# Nanobody variants against a GNAT family acetyltransferase

Our target was a GNAT family N-acetyltransferase from Vibrionales, possibly a single domain of it. The site combined a helix, a strand and the loops beside them.

Target sequence: MLKIKIDLHKEEISWVTEIRQLNSDILHRHILPKLQHHSYLIDFEFNERESIGTIVSGNGNTLGHFTLL

Starting nanobody: QVQLVETGGGLVQPGGSLRLSCAASGFYFGIHHMGWARQVPGKGLEWVSYISSAGNPYYQSSVKGRFTISRDNAKSTVYLQMNSLKPEDTAVYYCARIRAGPSPEDIVQAAAYWGQGTQVTVSS

This is the structural model for those sequences.
Amino acid sequence: MLKIKIDLHKEEISWVTEIRQLNSDILHRHILPKLQHHSYLIDFEFNERESIGTIVSGNGNTLGHFTLL
Amino acid sequence: QVQLVETGGGLVQPGGSLRLSCAASGFYFGIHHMGWARQVPGKGLEWVSYISSAGNPYYQSSVKGRFTISRDNAKSTVYLQMNSLKPEDTAVYYCARIRAGPSPEDIVQAAAYWGQGTQVTVSS
Repeated sequence: MLKIKIDLHKEEISWVTEIRQLNSDILHRHILPKLQHHSYLIDFEFNERESIGTIVSGNGNTLGHFTLL
Repeated sequence: QVQLVETGGGLVQPGGSLRLSCAASGFYFGIHHMGWARQVPGKGLEWVSYISSAGNPYYQSSVKGRFTISRDNAKSTVYLQMNSLKPEDTAVYYCARIRAGPSPEDIVQAAAYWGQGTQVTVSS
């Protein structure tokens, strides 16, 4: 199990959750219910060295971040 | 920068086989869904196959049983093994990195990045 912290900028929320593996399906399932917009296609970028990722809208806007703990 | 490079296309007789490769760079490959679409001459793009970040494969009905998608996360590469090829499989095949959210049949709309494509021609 991996621990991740997720921060959503516009929603002004942060939480920690446990996931079996780091992949976009699992990230999407944790993030989508908390977004103010319900029909986002979202994308992820991950910096392995820093263990930090970004959550990006289909328009290219940064929605938030996630971090491996 | 994100880069997807397809190789392995060519000319093959009906009933033959080809294996396409898509080499990815510029991003952390293992968290992303990947897929293949094709453009048949005179038609739009249609999805072919999709492999989730967890490795679960999906196929359009016309290729199921003949094509096999796979991924090698250590090599940042997606493969499409194409067997029992038919003339209607003639197309330019594109690799894509797929956004999270939509169902597999919406792969073309969900693509974030595309490769340059590789030509597959099935002809006597």

On the target, keep in mind helical S24, D25 and H28, and the strand from I42 to F46. Numbering runs sequentially along each chain and follows no antibody scheme. All structures and binding outcomes here were computed, not measured. Each mutant was made from, and compared with, the best design so far, which I'll call the incumbent.

## 1. P102G

With P102G in CDR3, the target was predicted to be engaged better than by the starting design. Proline had rested against target L41, which glycine only grazed. Binder I31 also lost contact with target F44, and binder S53 its hydrogen bond to the target's S24 backbone. Lost contacts hardly explain a gain, though glycine may have let the loop relax. This mutant became the incumbent.

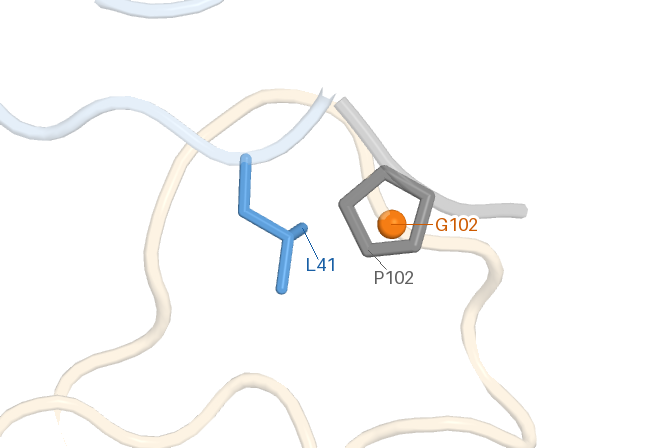
P102G beside target L41, with the old side chain in gray, the new in orange and the target in blue. These views use one predicted model apiece and draw its polar contacts as dashes; the description keeps to bonds found in a majority of the models.

## 2. H32K and G102F

Compared with the incumbent, the binder carrying H32K in CDR1 and G102F in CDR3 showed a large loss of predicted affinity. H32 had hydrogen-bonded to the backbone of target F44, while G102 had skimmed target L41. The mutant could not be placed reliably, and we cannot apportion blame between the substitutions. Neither was kept.

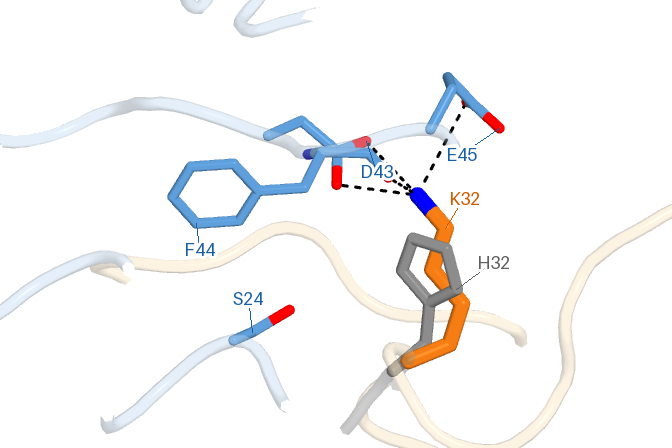
H32K with target S24, D43, F44 and E45.

## 3. H32F

H32F, it seemed, left predicted affinity lower, and was dropped. Phenylalanine lay against target F44, but its ring could not form histidine's hydrogen bond to that residue's backbone. Packing was apparently a poor exchange for the polar contact.

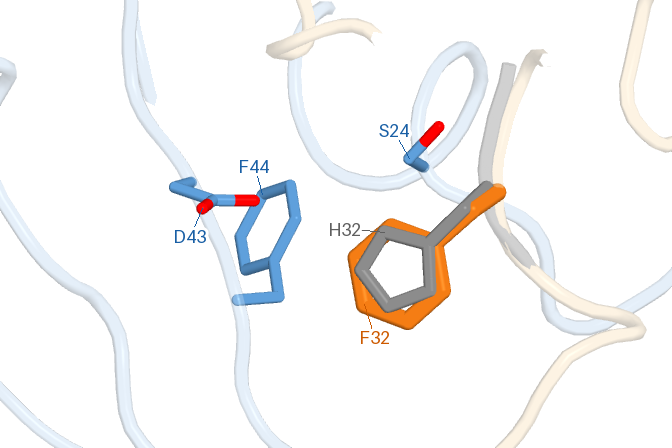
H32F with target S24, D43 and F44.

## 4. G101I and A110M

Given G101I and A110M, both in CDR3, the binder was expected to bind far less strongly. Glycine had brushed target H28, Y40 and L41, whereas isoleucine brushed only H28. Methionine, like alanine, leaned on target L41.

Elsewhere, binder I31 gained packing with target L27 and F44, and binder H33 traded its hydrogen bond to target S24 for packing. Binder R99 and A100 lost their packing against target L41 and S24, respectively. Perhaps added bulk shifted the loops, but neither substitution was tested alone, and both were discarded.

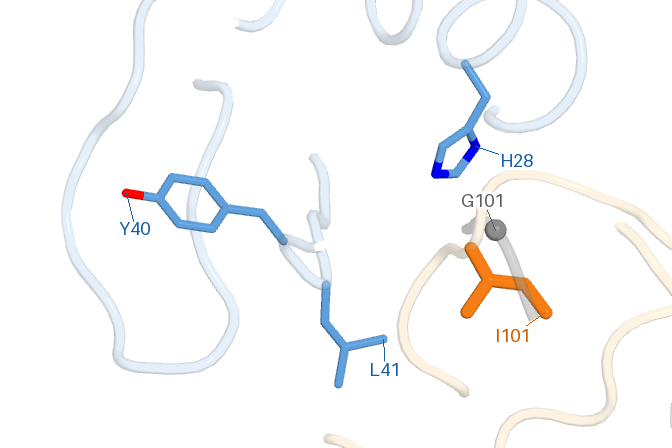
G101I with target H28, Y40 and L41.

## 5. H32R

According to the prediction, the H32R mutant bound far worse than the incumbent, which stayed. Where histidine had bonded to the backbone of target F44, arginine gave no dependable binding geometry. Taken with phenylalanine, this suggested a need for histidine's compact, hydrogen-bonding ring.

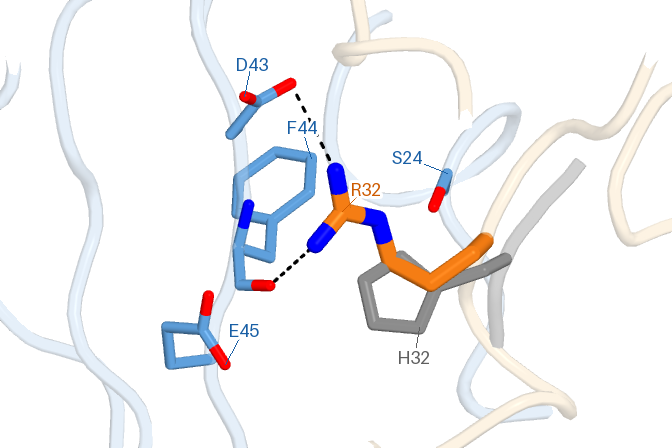
H32R with target S24, D43, F44 and E45.

## 6. A112T

With A112T in CDR3, the modelled engagement was worse than the incumbent's. Alanine had scarcely reached target D43. Threonine hydrogen-bonded to it, but binder R99 lost its packing against target L41. The new bond may have cost more nearby than it returned, and alanine stayed.

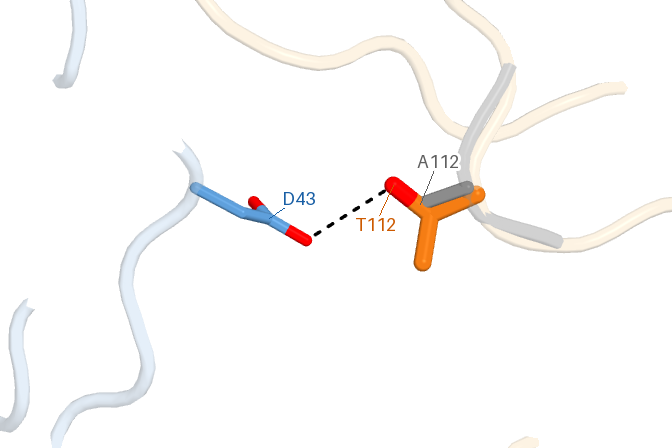
A112T beside target D43.

## 7. Y28F

Relative to the incumbent, the binder carrying Y28F in CDR1 showed essentially no change in predicted affinity. Both rings sat against target F46 and E48, so tyrosine's hydroxyl seemed to contribute little. The incumbent kept its place.

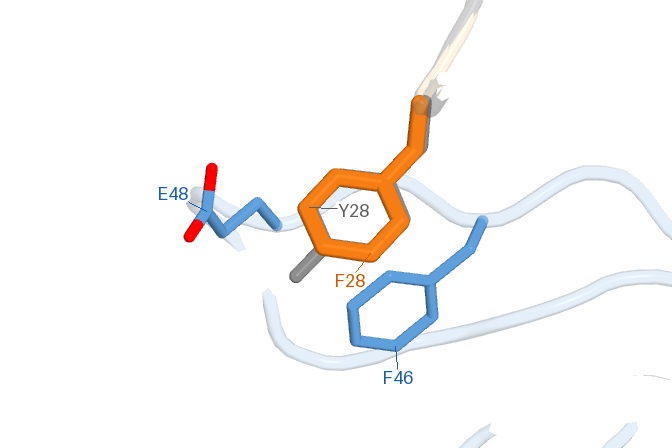
Y28F with target F46 and E48.

## 8. I31H and S53Q

I31H in CDR1 and S53Q in CDR2 together left computed affinity much lower. I31 had nestled against target L22 and N23, its backbone hydrogen-bonding to target S24, while S53 had lightly touched N23 and S24. No trustworthy complex emerged to tell us which substitution mattered, and both were dropped.

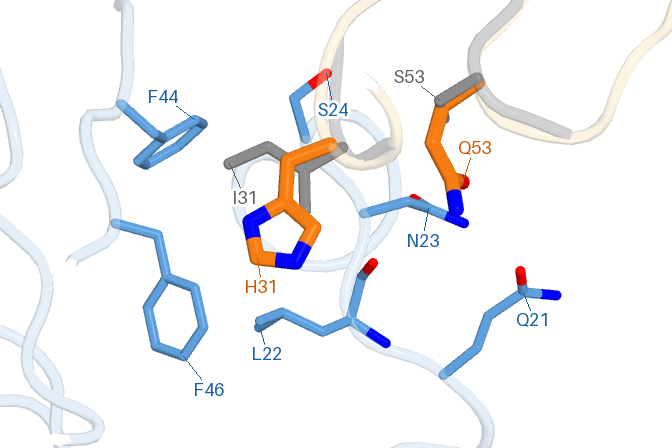
I31H and S53Q laid onto the earlier design's pose, with target Q21, L22, N23, S24, F44 and F46.

## 9. I31Q

With I31Q alone, the binder was expected to bind much less strongly, so isoleucine stayed. This mutant had no reliable placement either. Glutamine has the same backbone groups, so I would infer that isoleucine's branched, nonpolar side chain helped seat that backbone against target S24.

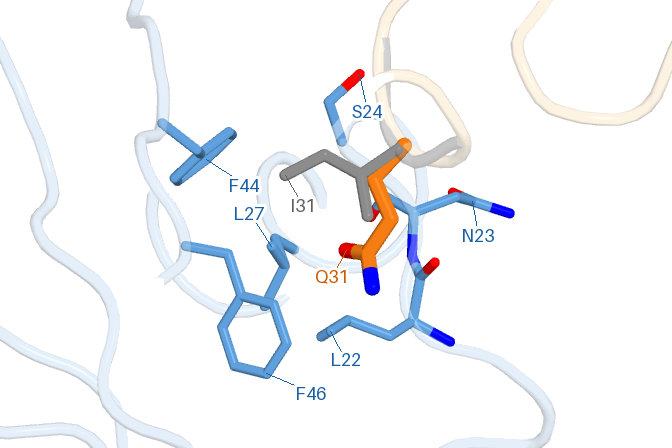
I31Q laid onto the earlier design's pose, with target L22, N23, S24, L27, F44 and F46.

## 10. H33R

The prediction had H33R, in CDR1, binding far worse than the incumbent. Histidine had hydrogen-bonded to target S24 and rested on target D25. You might expect arginine to pair with that aspartate, yet no convincing complex formed. Its length may have been the obstacle, and it was not kept.

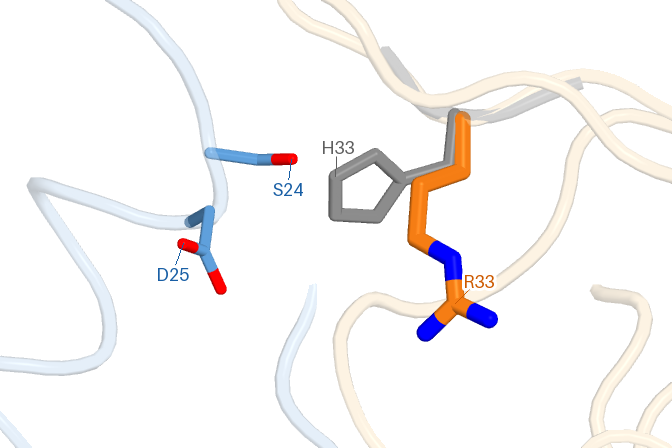
H33R laid onto the earlier design's pose, with target S24 and D25.

## 11. A100Y

With A100Y in CDR3, predicted engagement was far worse than the incumbent's. Alanine had tucked against target S24 and H28 while bonding, backbone to backbone, with target I42. The mutant's position was uncertain, plausibly because tyrosine could not fit between helix and strand. Alanine remained.

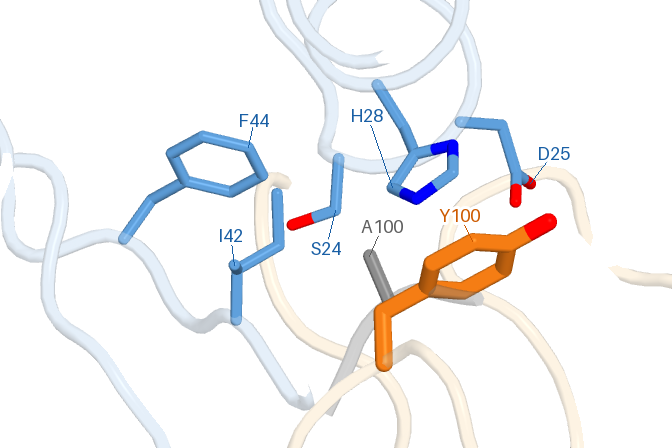
A100Y with target S24, D25, H28, I42 and F44.

## 12. A100S

Against the incumbent, the binder carrying A100S showed a loss of computed affinity and was set aside. Serine preserved the backbone bond to target I42 and the contact with target H28, but not the packing against target S24. The position seemed to prefer a side chain both small and nonpolar.

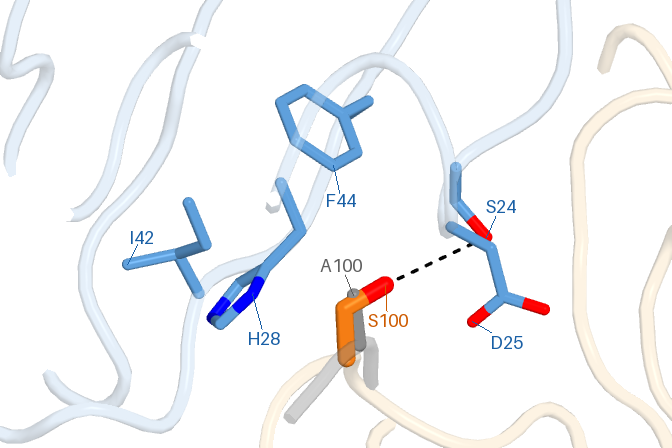
A100S with target S24, D25, H28, I42 and F44.

## 13. I31Y

I31Y left predicted affinity far lower and was rejected. Isoleucine's fit against target L22 and N23 gave way to an unresolved binding mode. As with histidine and glutamine, the replacement was more polar and differently shaped, and either property could have mattered.

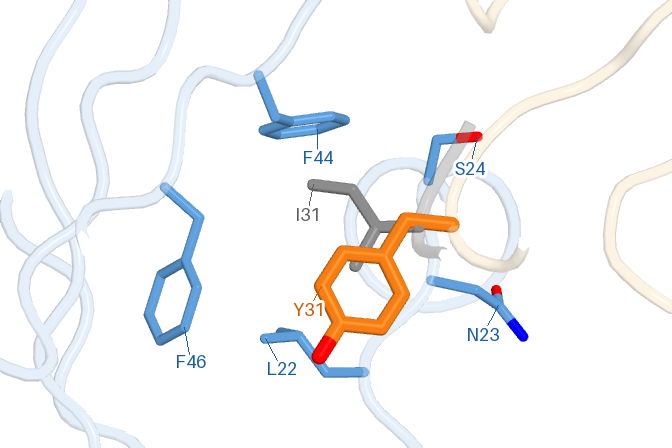
I31Y with target L22, N23, S24, F44 and F46.

## 14. H33D

Given H33D, the binder was expected to bind more strongly, and this mutant became the incumbent. Histidine's hydrogen bond to target S24 and packing against target D25 disappeared, and aspartate put a negative charge near D25, itself negative. Those contacts do not explain the gain. A preference for a shorter side chain would fit both this result and arginine's, but that remains a guess.

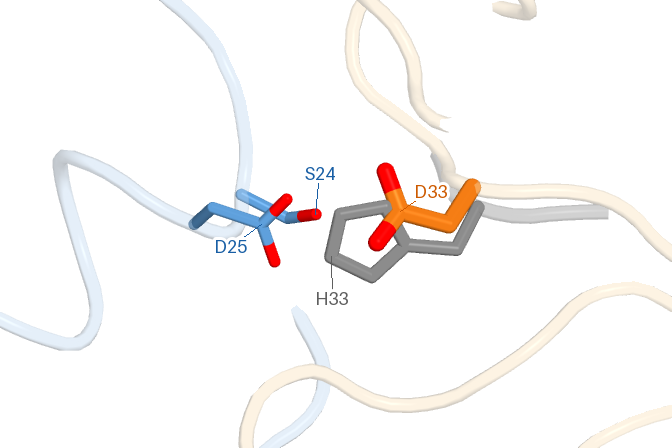
H33D with target S24 and D25.

## 15. Y28N

By the prediction, the Y28N mutant bound far worse than the incumbent. Asparagine still met target F46 and E48, and added a hydrogen bond to E48. Binder S53 also gained packing with target N23, and binder R99 with target I42 and G58. Since phenylalanine had been tolerated, the aromatic ring probably mattered more than these additions. Tyrosine stayed.

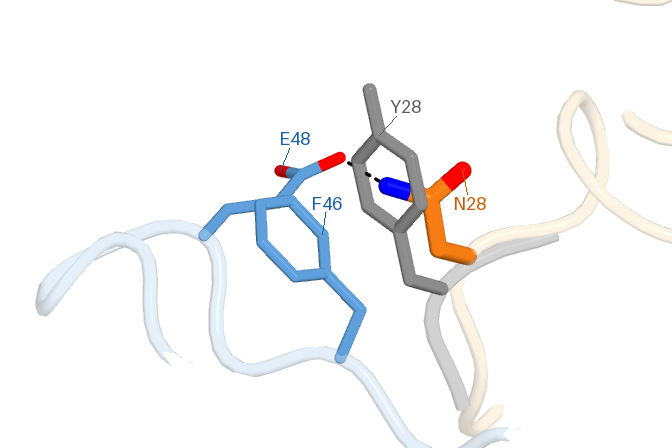
Y28N with target F46 and E48.

## 16. S52R and R99M

With S52R in CDR2 and R99M in CDR3, the target was predicted to be engaged better than by the incumbent. Serine had hardly reached target D25, whereas arginine formed a salt bridge with it, perhaps also offsetting the charge of binder D33. Methionine kept position 99's packing against target L41 and D43 and extended it to G58. Either substitution could have supplied the gain, and both were carried forward.

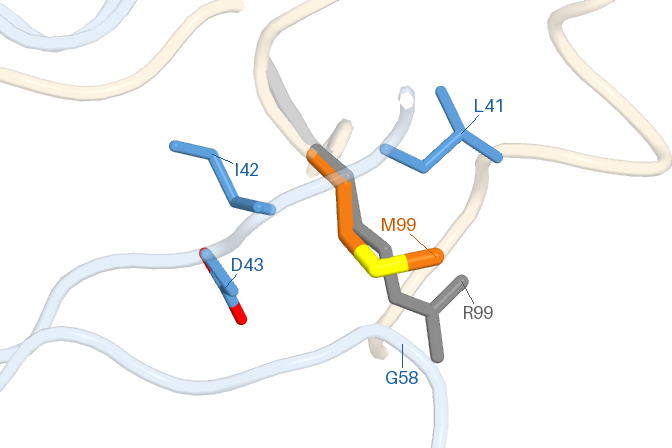
R99M with target L41, I42, D43 and G58.

## 17. S53R

Compared with the incumbent, the binder carrying S53R showed a large loss of predicted affinity. Serine had sat against target N23. Arginine kept that contact, hydrogen-bonded to target S24, and both packed and formed a salt bridge with target D25. These contacts leave the loss unexplained, though crowding beside binder R52 was possible. Serine was retained.

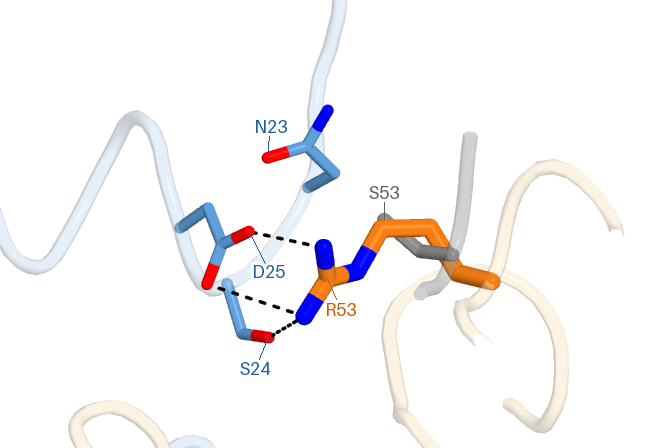
S53R with target N23, S24 and D25.

## What the target asked of a binder

The best design overall carried P102G, H33D, S52R and R99M. It was predicted to bind far better than the start, through a confidently modelled interface.

Final sequence: QVQLVETGGGLVQPGGSLRLSCAASGFYFGIHDMGWARQVPGKGLEWVSYIRSAGNPYYQSSVKGRFTISRDNAKSTVYLQMNSLKPEDTAVYYCARIMAGGSPEDIVQAAAYWGQGTQVTVSS

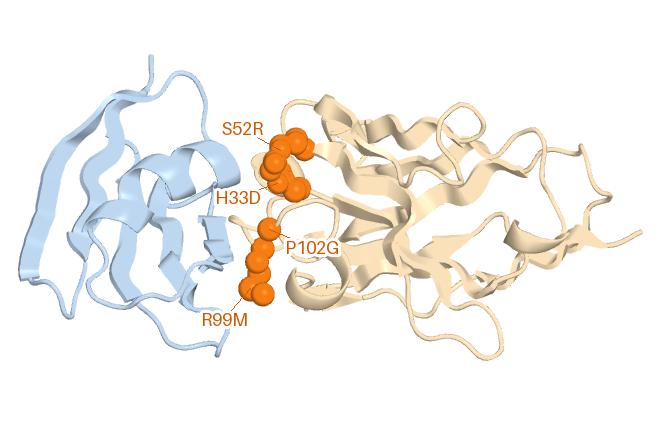
The whole final complex, with the target in pale blue, the binder in pale orange and side chains that differ from the start as orange spheres.

So what should you take away? In CDR1, the predictions favored an aromatic ring at 28 against target F46 and E48, isoleucine at 31 against target L22 and N23, and histidine at 32 bonding to the target's F44 backbone. Near target N23 and D25, they favored aspartate at 33 and a small serine at 53. Arginine at 52, bridging to D25, and methionine at 99 were supported only as a pair.

In CDR3, they favored alanine at 100, its backbone paired with target I42, along with glycine at 102 and alanine at 112. Binder R97 formed salt bridges with target D43 and E45, but was never varied.

The predictions argued against bulk at 100, polar replacements at 31, and arginine at 32, 33 or 53, despite the acidic residues nearby. They also gave no reason to trust an added hydrogen bond or salt bridge unless the side chain seemed to fit its surroundings.